The target was a beta-barrel domain-containing protein from Triticinae, annotated as a retrovirus-related Pol polyprotein from transposon TNT 1-94-like. The sequence used may represent a single domain.

Target sequence: MVSRRCSSQKITRSEPISADNSSLLTPDTTPKRSWRIASAAQQHMTGYLKYLTDYTPASGDQVIDTPTKGRMPFHGRGSVNTKNMTLRDVLYVPGLEANLVSTGQLAELGYTISIGPYGCHVYKDDEGVDLVGKAHYVDGYLLELDFLRV

Starting 74-residue minibinder: SREERERRDKEAFIKIAENALSAFKKKGLSKEAEKKGEELLERMKNAPPEEVAKIFMQNADFVDYLALAALRRQ

Predicted structure:
């Protein structure tokens, strides 16, 4: 069973998030920097191929339910490997204007996700000792990842 | 004290849900989802402080949907 309650809180100030209003006049070809914790996402997904390494194209027509745009085709899968973030089995979903980390997918691998009123913490197991990821609230309701090493 | 922490946590959870719902309402995407959000907020406001985290977590997928949908330009 996955625990989503947070009993502690740490907030590290990060760079400000640009207002989405400034992007209204351009096509969505500018990749989003941030990754968001998404309980509603069935799998990790990104709308931007550039975040993925070891990319394997999908064969045939494959679809996934997305939190923001319903059913969408995905074109393949890969990994994220950056200084702050490792993540496997991430779907490439063209047209998805987001970068999403699935709490369900992490829970299936045995990670515990604790979503509290002051942020989100990801632990290696249900003992709450080995912290492997952290997210903070932006705009008062969105969880933006600080780091995730899975 | 534990009771004071639980009251503060209740208020913080409610604020998160309120902010997500408010942002979602500006998009006008679904009246059904707006109503569901209002009902969730009412449940949280009426619940004892020690139960609010559980209510929030049981509905985290929905709150997350409100939050992420609110990011989309129409």
């Amino acid at each position: 069973m996955v625990s989503r309650r947070c009993s502690s809180q740490k907030i590290t100030r990060s760079e400000p998030i640009s207002a989405d209003n400034s992007s209204l006049l351009t096509p969505d070809t500018t990749p989003k920097r941030s990754w968001r914790i998404a309980s509603a996402a069935q799998q990790h997904m990104t709308g931007y191929l550039k975040y993925l390494t070891d990319y394997t194209p999908a064969s045939g027509d494959q679809v996934i339910d997305t939190p923001t745009k319903g059913r969408m085709p995905f074109h393949g899968r890969g990994s994220v490997n950056t200084k702050n973030m490792t993540l496997r089995d991430v779907l490439y979903v063209p047209g998805l204007e987001a970068n999403l980390v699935s709490t369900g997918q992490l829970a299936e691998l045995g990670y515990t996700i604790s979503i509290g009123p002051y942020g989100c913490h990801v632990y290696k197991d249900d003992e709450g000792v080995d912290l492997v990821g952290k997210a903070h609230y932006v705009d008062g309701y969105l969880l933006e990842l600080d780091f995730l090493r899975v | 004290s534990r009771e004071e922490r639980e009251r503060r946590d209740k208020e913080a959870f409610i604020k998160i849900a309120e902010n997500a719902l408010s942002a979602f309402k500006k998009k006008g995407l679904s009246k059904e989802a707006e109503k569901k959000g209002e009902e969730l907020l009412e449940r949280m406001k009426n619940a004892p402080p020690e139960e609010v985290a559980k209510i929030f977590m049981q509905n985290a997928d929905f709150v997350d949907y409100l939050a992420l949908a609110a990011l989309r330009r129409q």

The site combined target strand residues, including I115, Y137 and Y141 to L143, with loops around A38, P67, L100 and P117. Binder helix 1 lay along target P117 and Y141, while helix 3 and the following loop spanned I115, A38 to A40, P67 and L142. All structures and outcomes here come from computed predictions, and no affinity was measured. Each variant was made from, and compared with, the best design so far (the baseline). Changes always refer to binder residues.

The D9->L/N19->L variant was predicted to bind much more weakly than the starting design. In helix 1, D9 had rested against target P117 and N19 against Y141. The variant could not be docked reliably. Leucine resembles both residues in size but lacks their polar groups, which may have mattered.

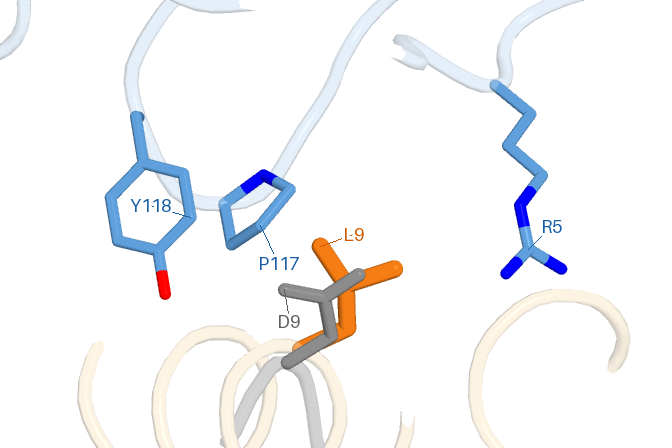
D9->L overlaid on the earlier pose near target P117 and Y118, with the old side chain gray, the new one orange and target residues blue. These views use one predicted model apiece and draw its polar contacts as dashes; the text counts only contacts that most of the models share.

D64->Y/A69->T was expected to reduce affinity sharply. In helix 3, D64 had hydrogen-bonded to the target backbone at S39 and A40, while A69 only grazed T68. Tyrosine is bulkier and uncharged, and branched threonine favors helices less than alanine, but without a dependable pose neither could be blamed.

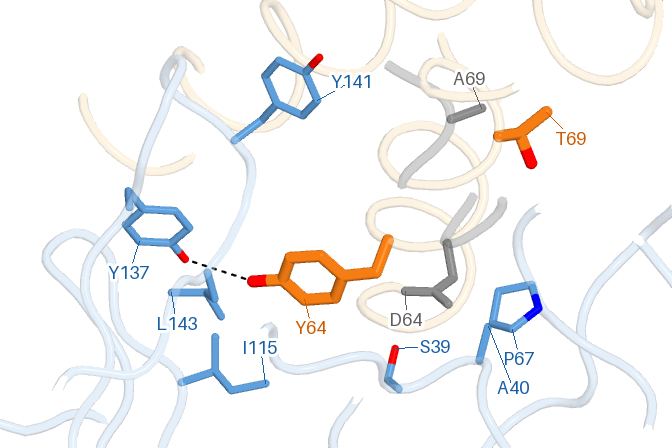
D64->Y/A69->T with target S39, A40, P67 and I115.

E6->W/D9->M gave a far poorer predicted binder. E6 had made no lasting target contact, and D9 had adjoined target P117. Exchanging these helix 1 acids for hydrophobic residues left no well-defined binding mode.

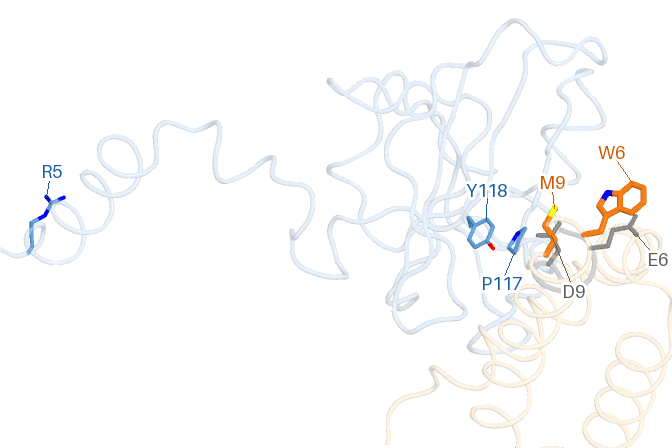
E6->W/D9->M near target R5, P117 and Y118.

E6->K/A67->T was predicted to be deleterious. Position 6 stayed clear of the target, and T67 in helix 3 met target Y141 as alanine had. The contacts did not explain the decline.

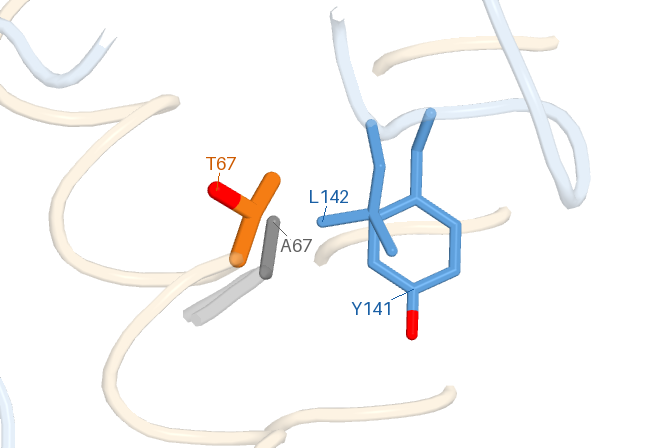
A67->T beside target Y141 and L142.

For D9->E/I16->T, much weaker binding was predicted. I16 in helix 1 had been seated among target P117, Y137 and Y141, and the variant's placement was uncertain. Smaller, polar threonine probably suited these rings poorly, although lengthening the acid beside P117 may also have contributed.

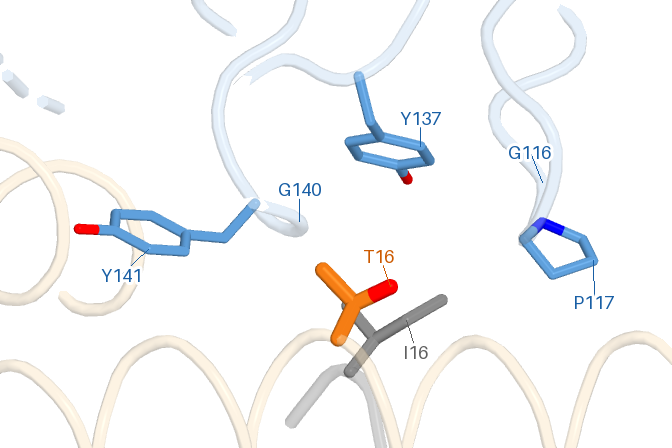
I16->T among target P117, Y137 and Y141.

A67->R/L68->Y was expected to reduce affinity. R67 hydrogen-bonded to the backbone of target Y141 and reached L142. Y68 kept leucine's contact with L100, exchanged P67 for R36, A38 and T68, and bonded to the I37 backbone, while binder D61 lost touch with S39. The added contacts may not have repaid the cost of accommodating larger polar groups.

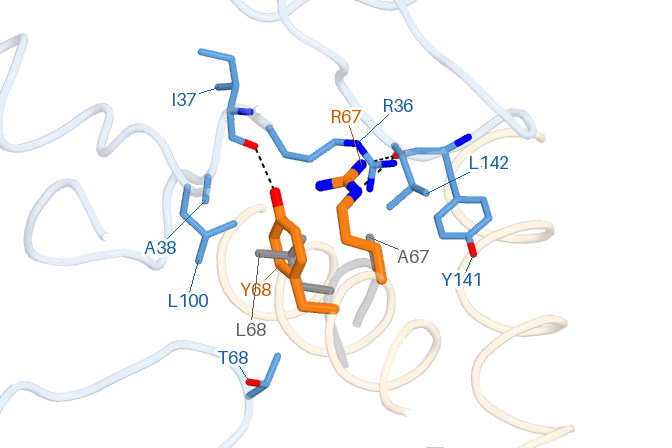
A67->R/L68->Y with target R36, I37, L100 and Y141.

A67->Y/R73->L was predicted to be strongly deleterious, and no trustworthy pose emerged. R73, in the C-terminal loop, had not steadily engaged the target, whereas A67 had lain against target Y141, where a second ring may have lacked room.

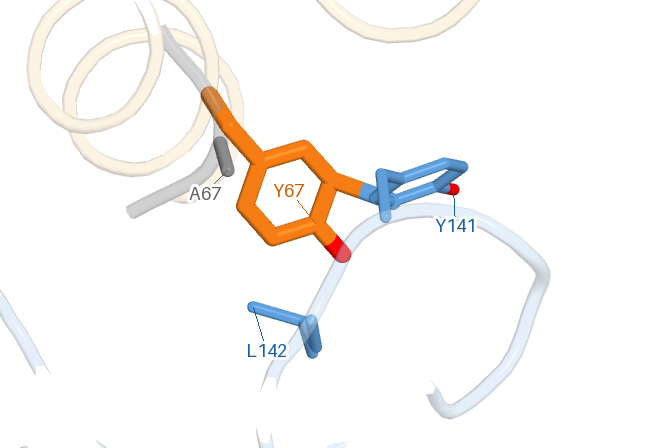
A67->Y beside target Y141 and L142.

D61->S/L68->V was predicted to bind more tightly and became the baseline. In helix 3, D61 had leaned on target S39 and A40, but serine only brushed S39. Valine retained P67 and gave up L100. Binder L71 gained target R36, while D64 lost its bond to A40. Smaller side chains or the removal of a charge may have eased the fit, though the two changes were not separated.

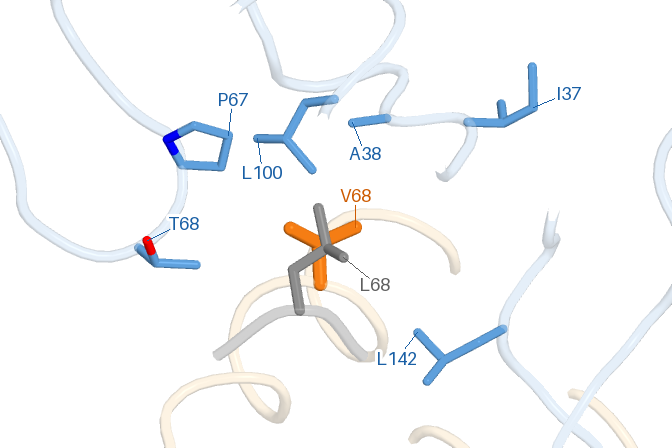
L68->V near target A38, P67 and L100.

A23->M/L71->F was a much poorer predicted binder than this new baseline. M23 in helix 1 still touched target Y141, while F71 in the loop kept R36 but lost L142. The rigid ring may have been unable to follow leucine into that hydrophobic contact.

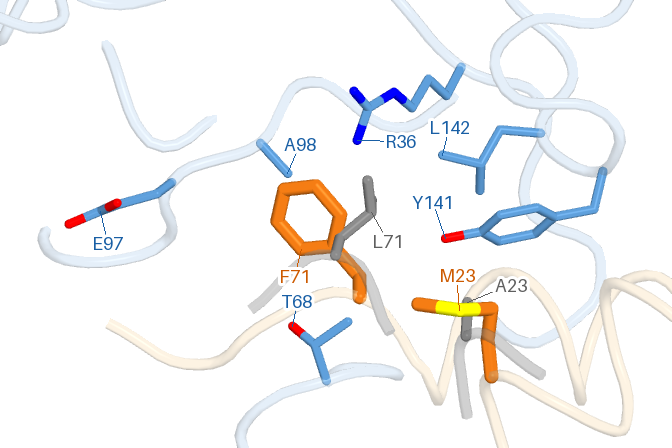
A23->M/L71->F with target R36, Y141 and L142.

A large loss of affinity was expected for A20->M/A69->S. M20 in helix 1 remained against target Y141, and the glancing contact at position 69 moved from T68 to P67. Binder N19, however, lost both Y141 and its hydrogen bond to the G140 backbone, suggesting that the longer methionine pushed its neighbor away.

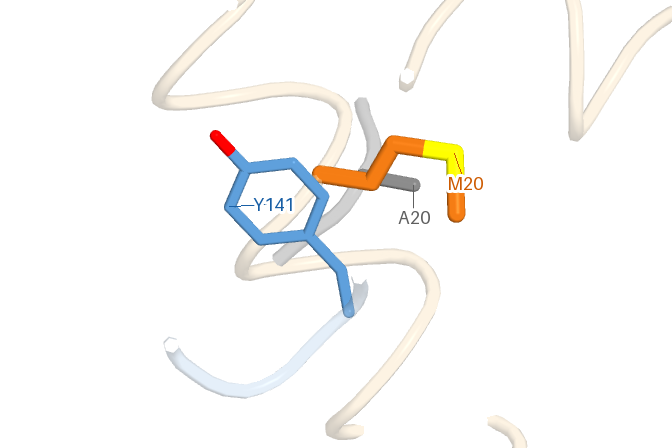
A20->M beside target Y141.

A20->M/L71->M was predicted to bind more weakly. The pose shifted: M20 stayed on target Y141 and binder A12 gained P117, but M71 held neither of leucine's partners, R36 and L142. The recurrence of M20 hinted that bulk there was unfavorable, without isolating it.

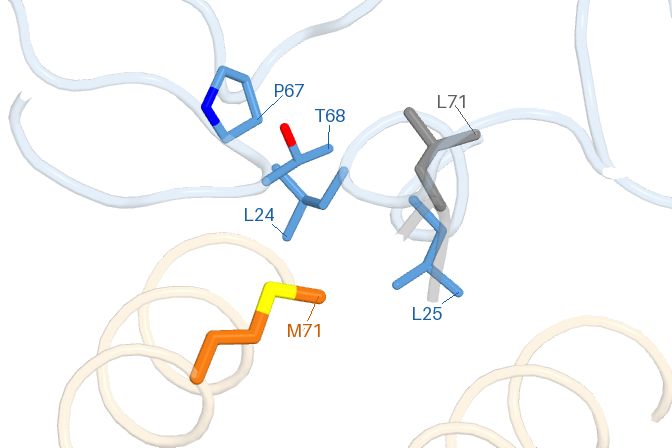
L71->M near target L24, L25, P67 and T68, with the old binder overlaid on the new pose.

D9->F/K15->S was expected to reduce affinity greatly, and its pose was unresolved. In the baseline, D9 touched target P117 and hydrogen-bonded to Y118, while K15 in the same helix skimmed G140. Phenylalanine could not form that bond. The earlier failure with glutamate suggested that aspartate's length mattered as well as its polarity.

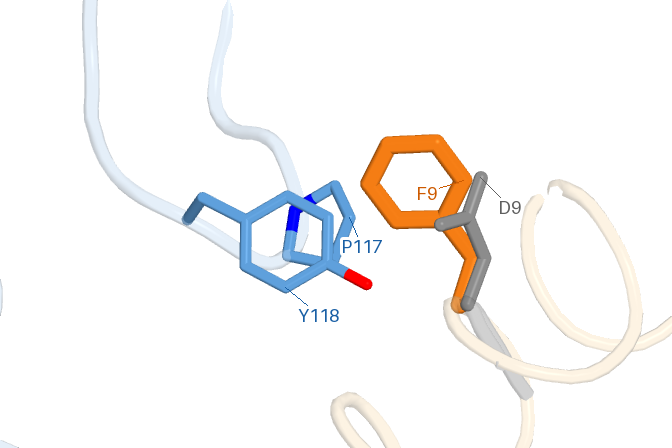
D9->F overlaid on the earlier pose near target P117 and Y118.

I16->A/A67->L was likewise predicted to bind far more weakly, with no reliable placement. Alanine removed most of the side chain that had met target P117 and Y137, and leucine added bulk against Y141. Either could have spoiled the fit.

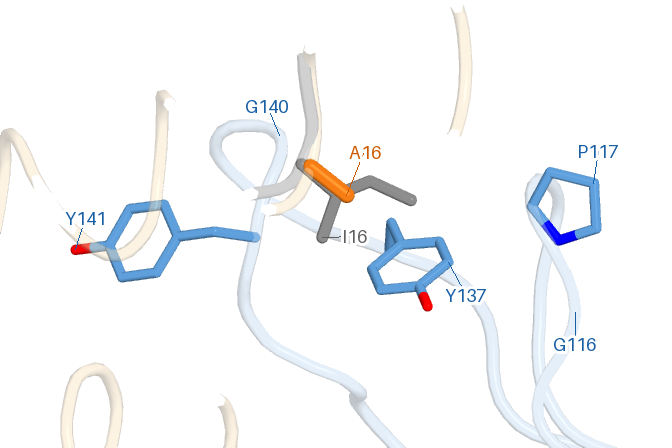
I16->A overlaid on the earlier pose near target P117, Y137 and Y141.

L71->M/R72->P was predicted to be strongly beneficial and was carried forward. M71 kept target L142 and traded R36 for A98. R72 had lain against target K69, whereas proline lightly touched D139, Y141 and L142. The backbone of binder Q74 gained a hydrogen bond to target R33, D64 recovered its bond to A40, and A12 contacted P117. Proline may have ordered the loop and removed repulsion from K69. Since M71 had fared poorly alongside M20, its value may have depended on context.

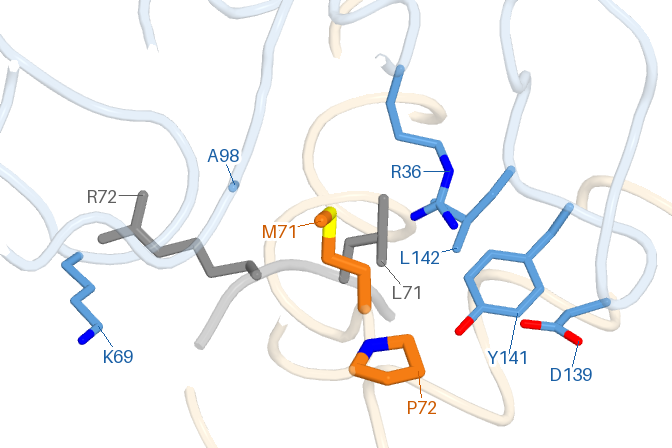
L71->M/R72->P with target K69, A98, Y141 and L142.

F13->W/D64->F was expected to enhance affinity further and became the baseline. In helix 1, W13 kept target G116 and P117 and extended to I115. F64 abandoned aspartate's bonds to the S39 and A40 backbone and settled against I115 and L143, while binder A12 lost P117. Covering this hydrophobic strand surface plausibly outweighed the lost bonds. The earlier Y64 variant differed in its hydroxyl, accompanying change and background, so the contrast had no single clear cause.

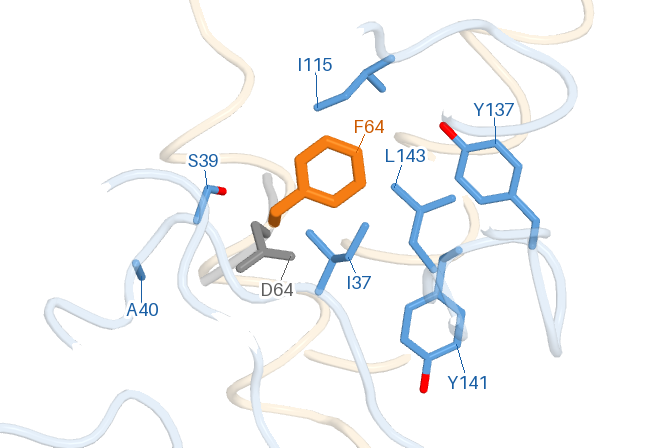
D64->F with target S39, A40, I115 and L143.

I16->Q/M71->E produced a far poorer predicted binder that could not be positioned with confidence. I16 had contacted target P117 and Y137, and M71 now lay against T68 and L142. Polar or charged replacements would probably be costly to bury on these largely nonpolar surfaces.

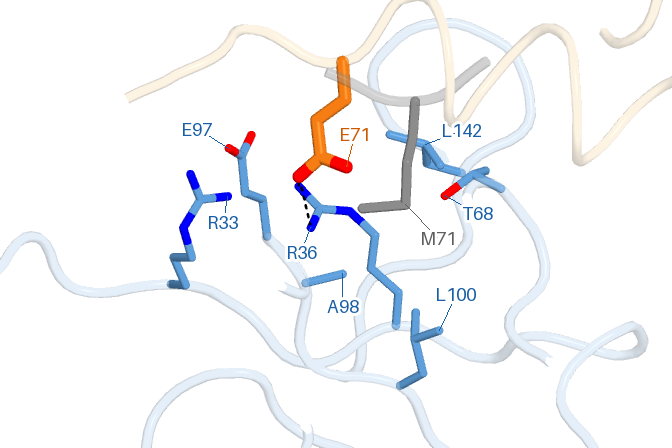
M71->E near target T68, A98 and L142.

A70->G/Q74->L was predicted to be highly deleterious. The binder adopted a different pose, in which neither position held the target. A70 had only grazed target Y141, but Q74 had hydrogen-bonded through its side chain to S34 and N99, and through its backbone to R33, Y48 and E97. Leucine could not reproduce the side-chain bonds, and glycine may have loosened the end of helix 3.

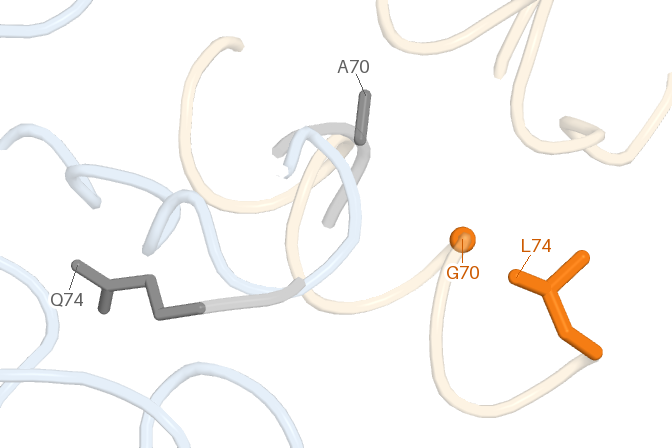
A70->G/Q74->L with the old binder overlaid on the new pose and no target residue close enough to draw.

The best design therefore carried F13->W/D61->S/D64->F/L68->V/L71->M/R72->P. It had a confidently modelled interface and was predicted to bind much more tightly than the starting design.

Final sequence: SREERERRDKEAWIKIAENALSAFKKKGLSKEAEKKGEELLERMKNAPPEEVAKIFMQNASFVFYLAVAAMPRQ

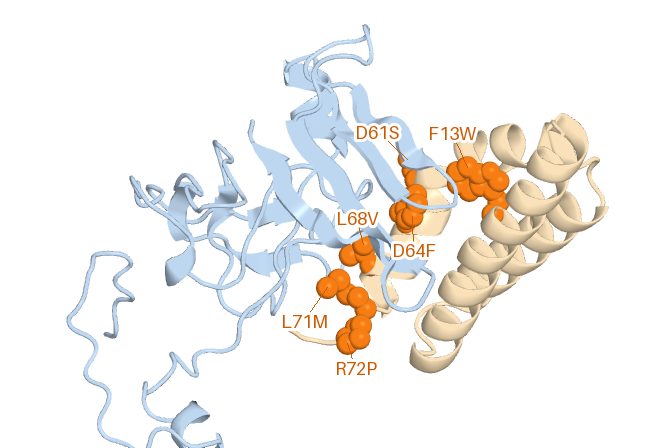
The final complex, with the target pale blue, the binder pale orange and side chains differing from the start shown as orange spheres.

Because changes came in pairs, preferences at single positions remained inferences. The predictions favored a hydrophobic core, with binder W13 and F64 joining M57 around target I115, I16 against P117 and Y137, compact V68 against A38, P67 and L100, and flexible M71 against L142, followed by P72. Small side chains at binder positions 20, 23 and 67 suited target Y141, and serine was compatible with position 61. Polar residues secured the edges: binder D9 bonded to target Y118, N19 to the G140 backbone and Q74 to the loops around S34 and N99, while R73 formed a salt bridge with E97. The predictions argued against replacing D9, N19 or Q74, shrinking I16 or making it polar, placing a ring or an acid at position 71, and crowding target Y141 with larger side chains.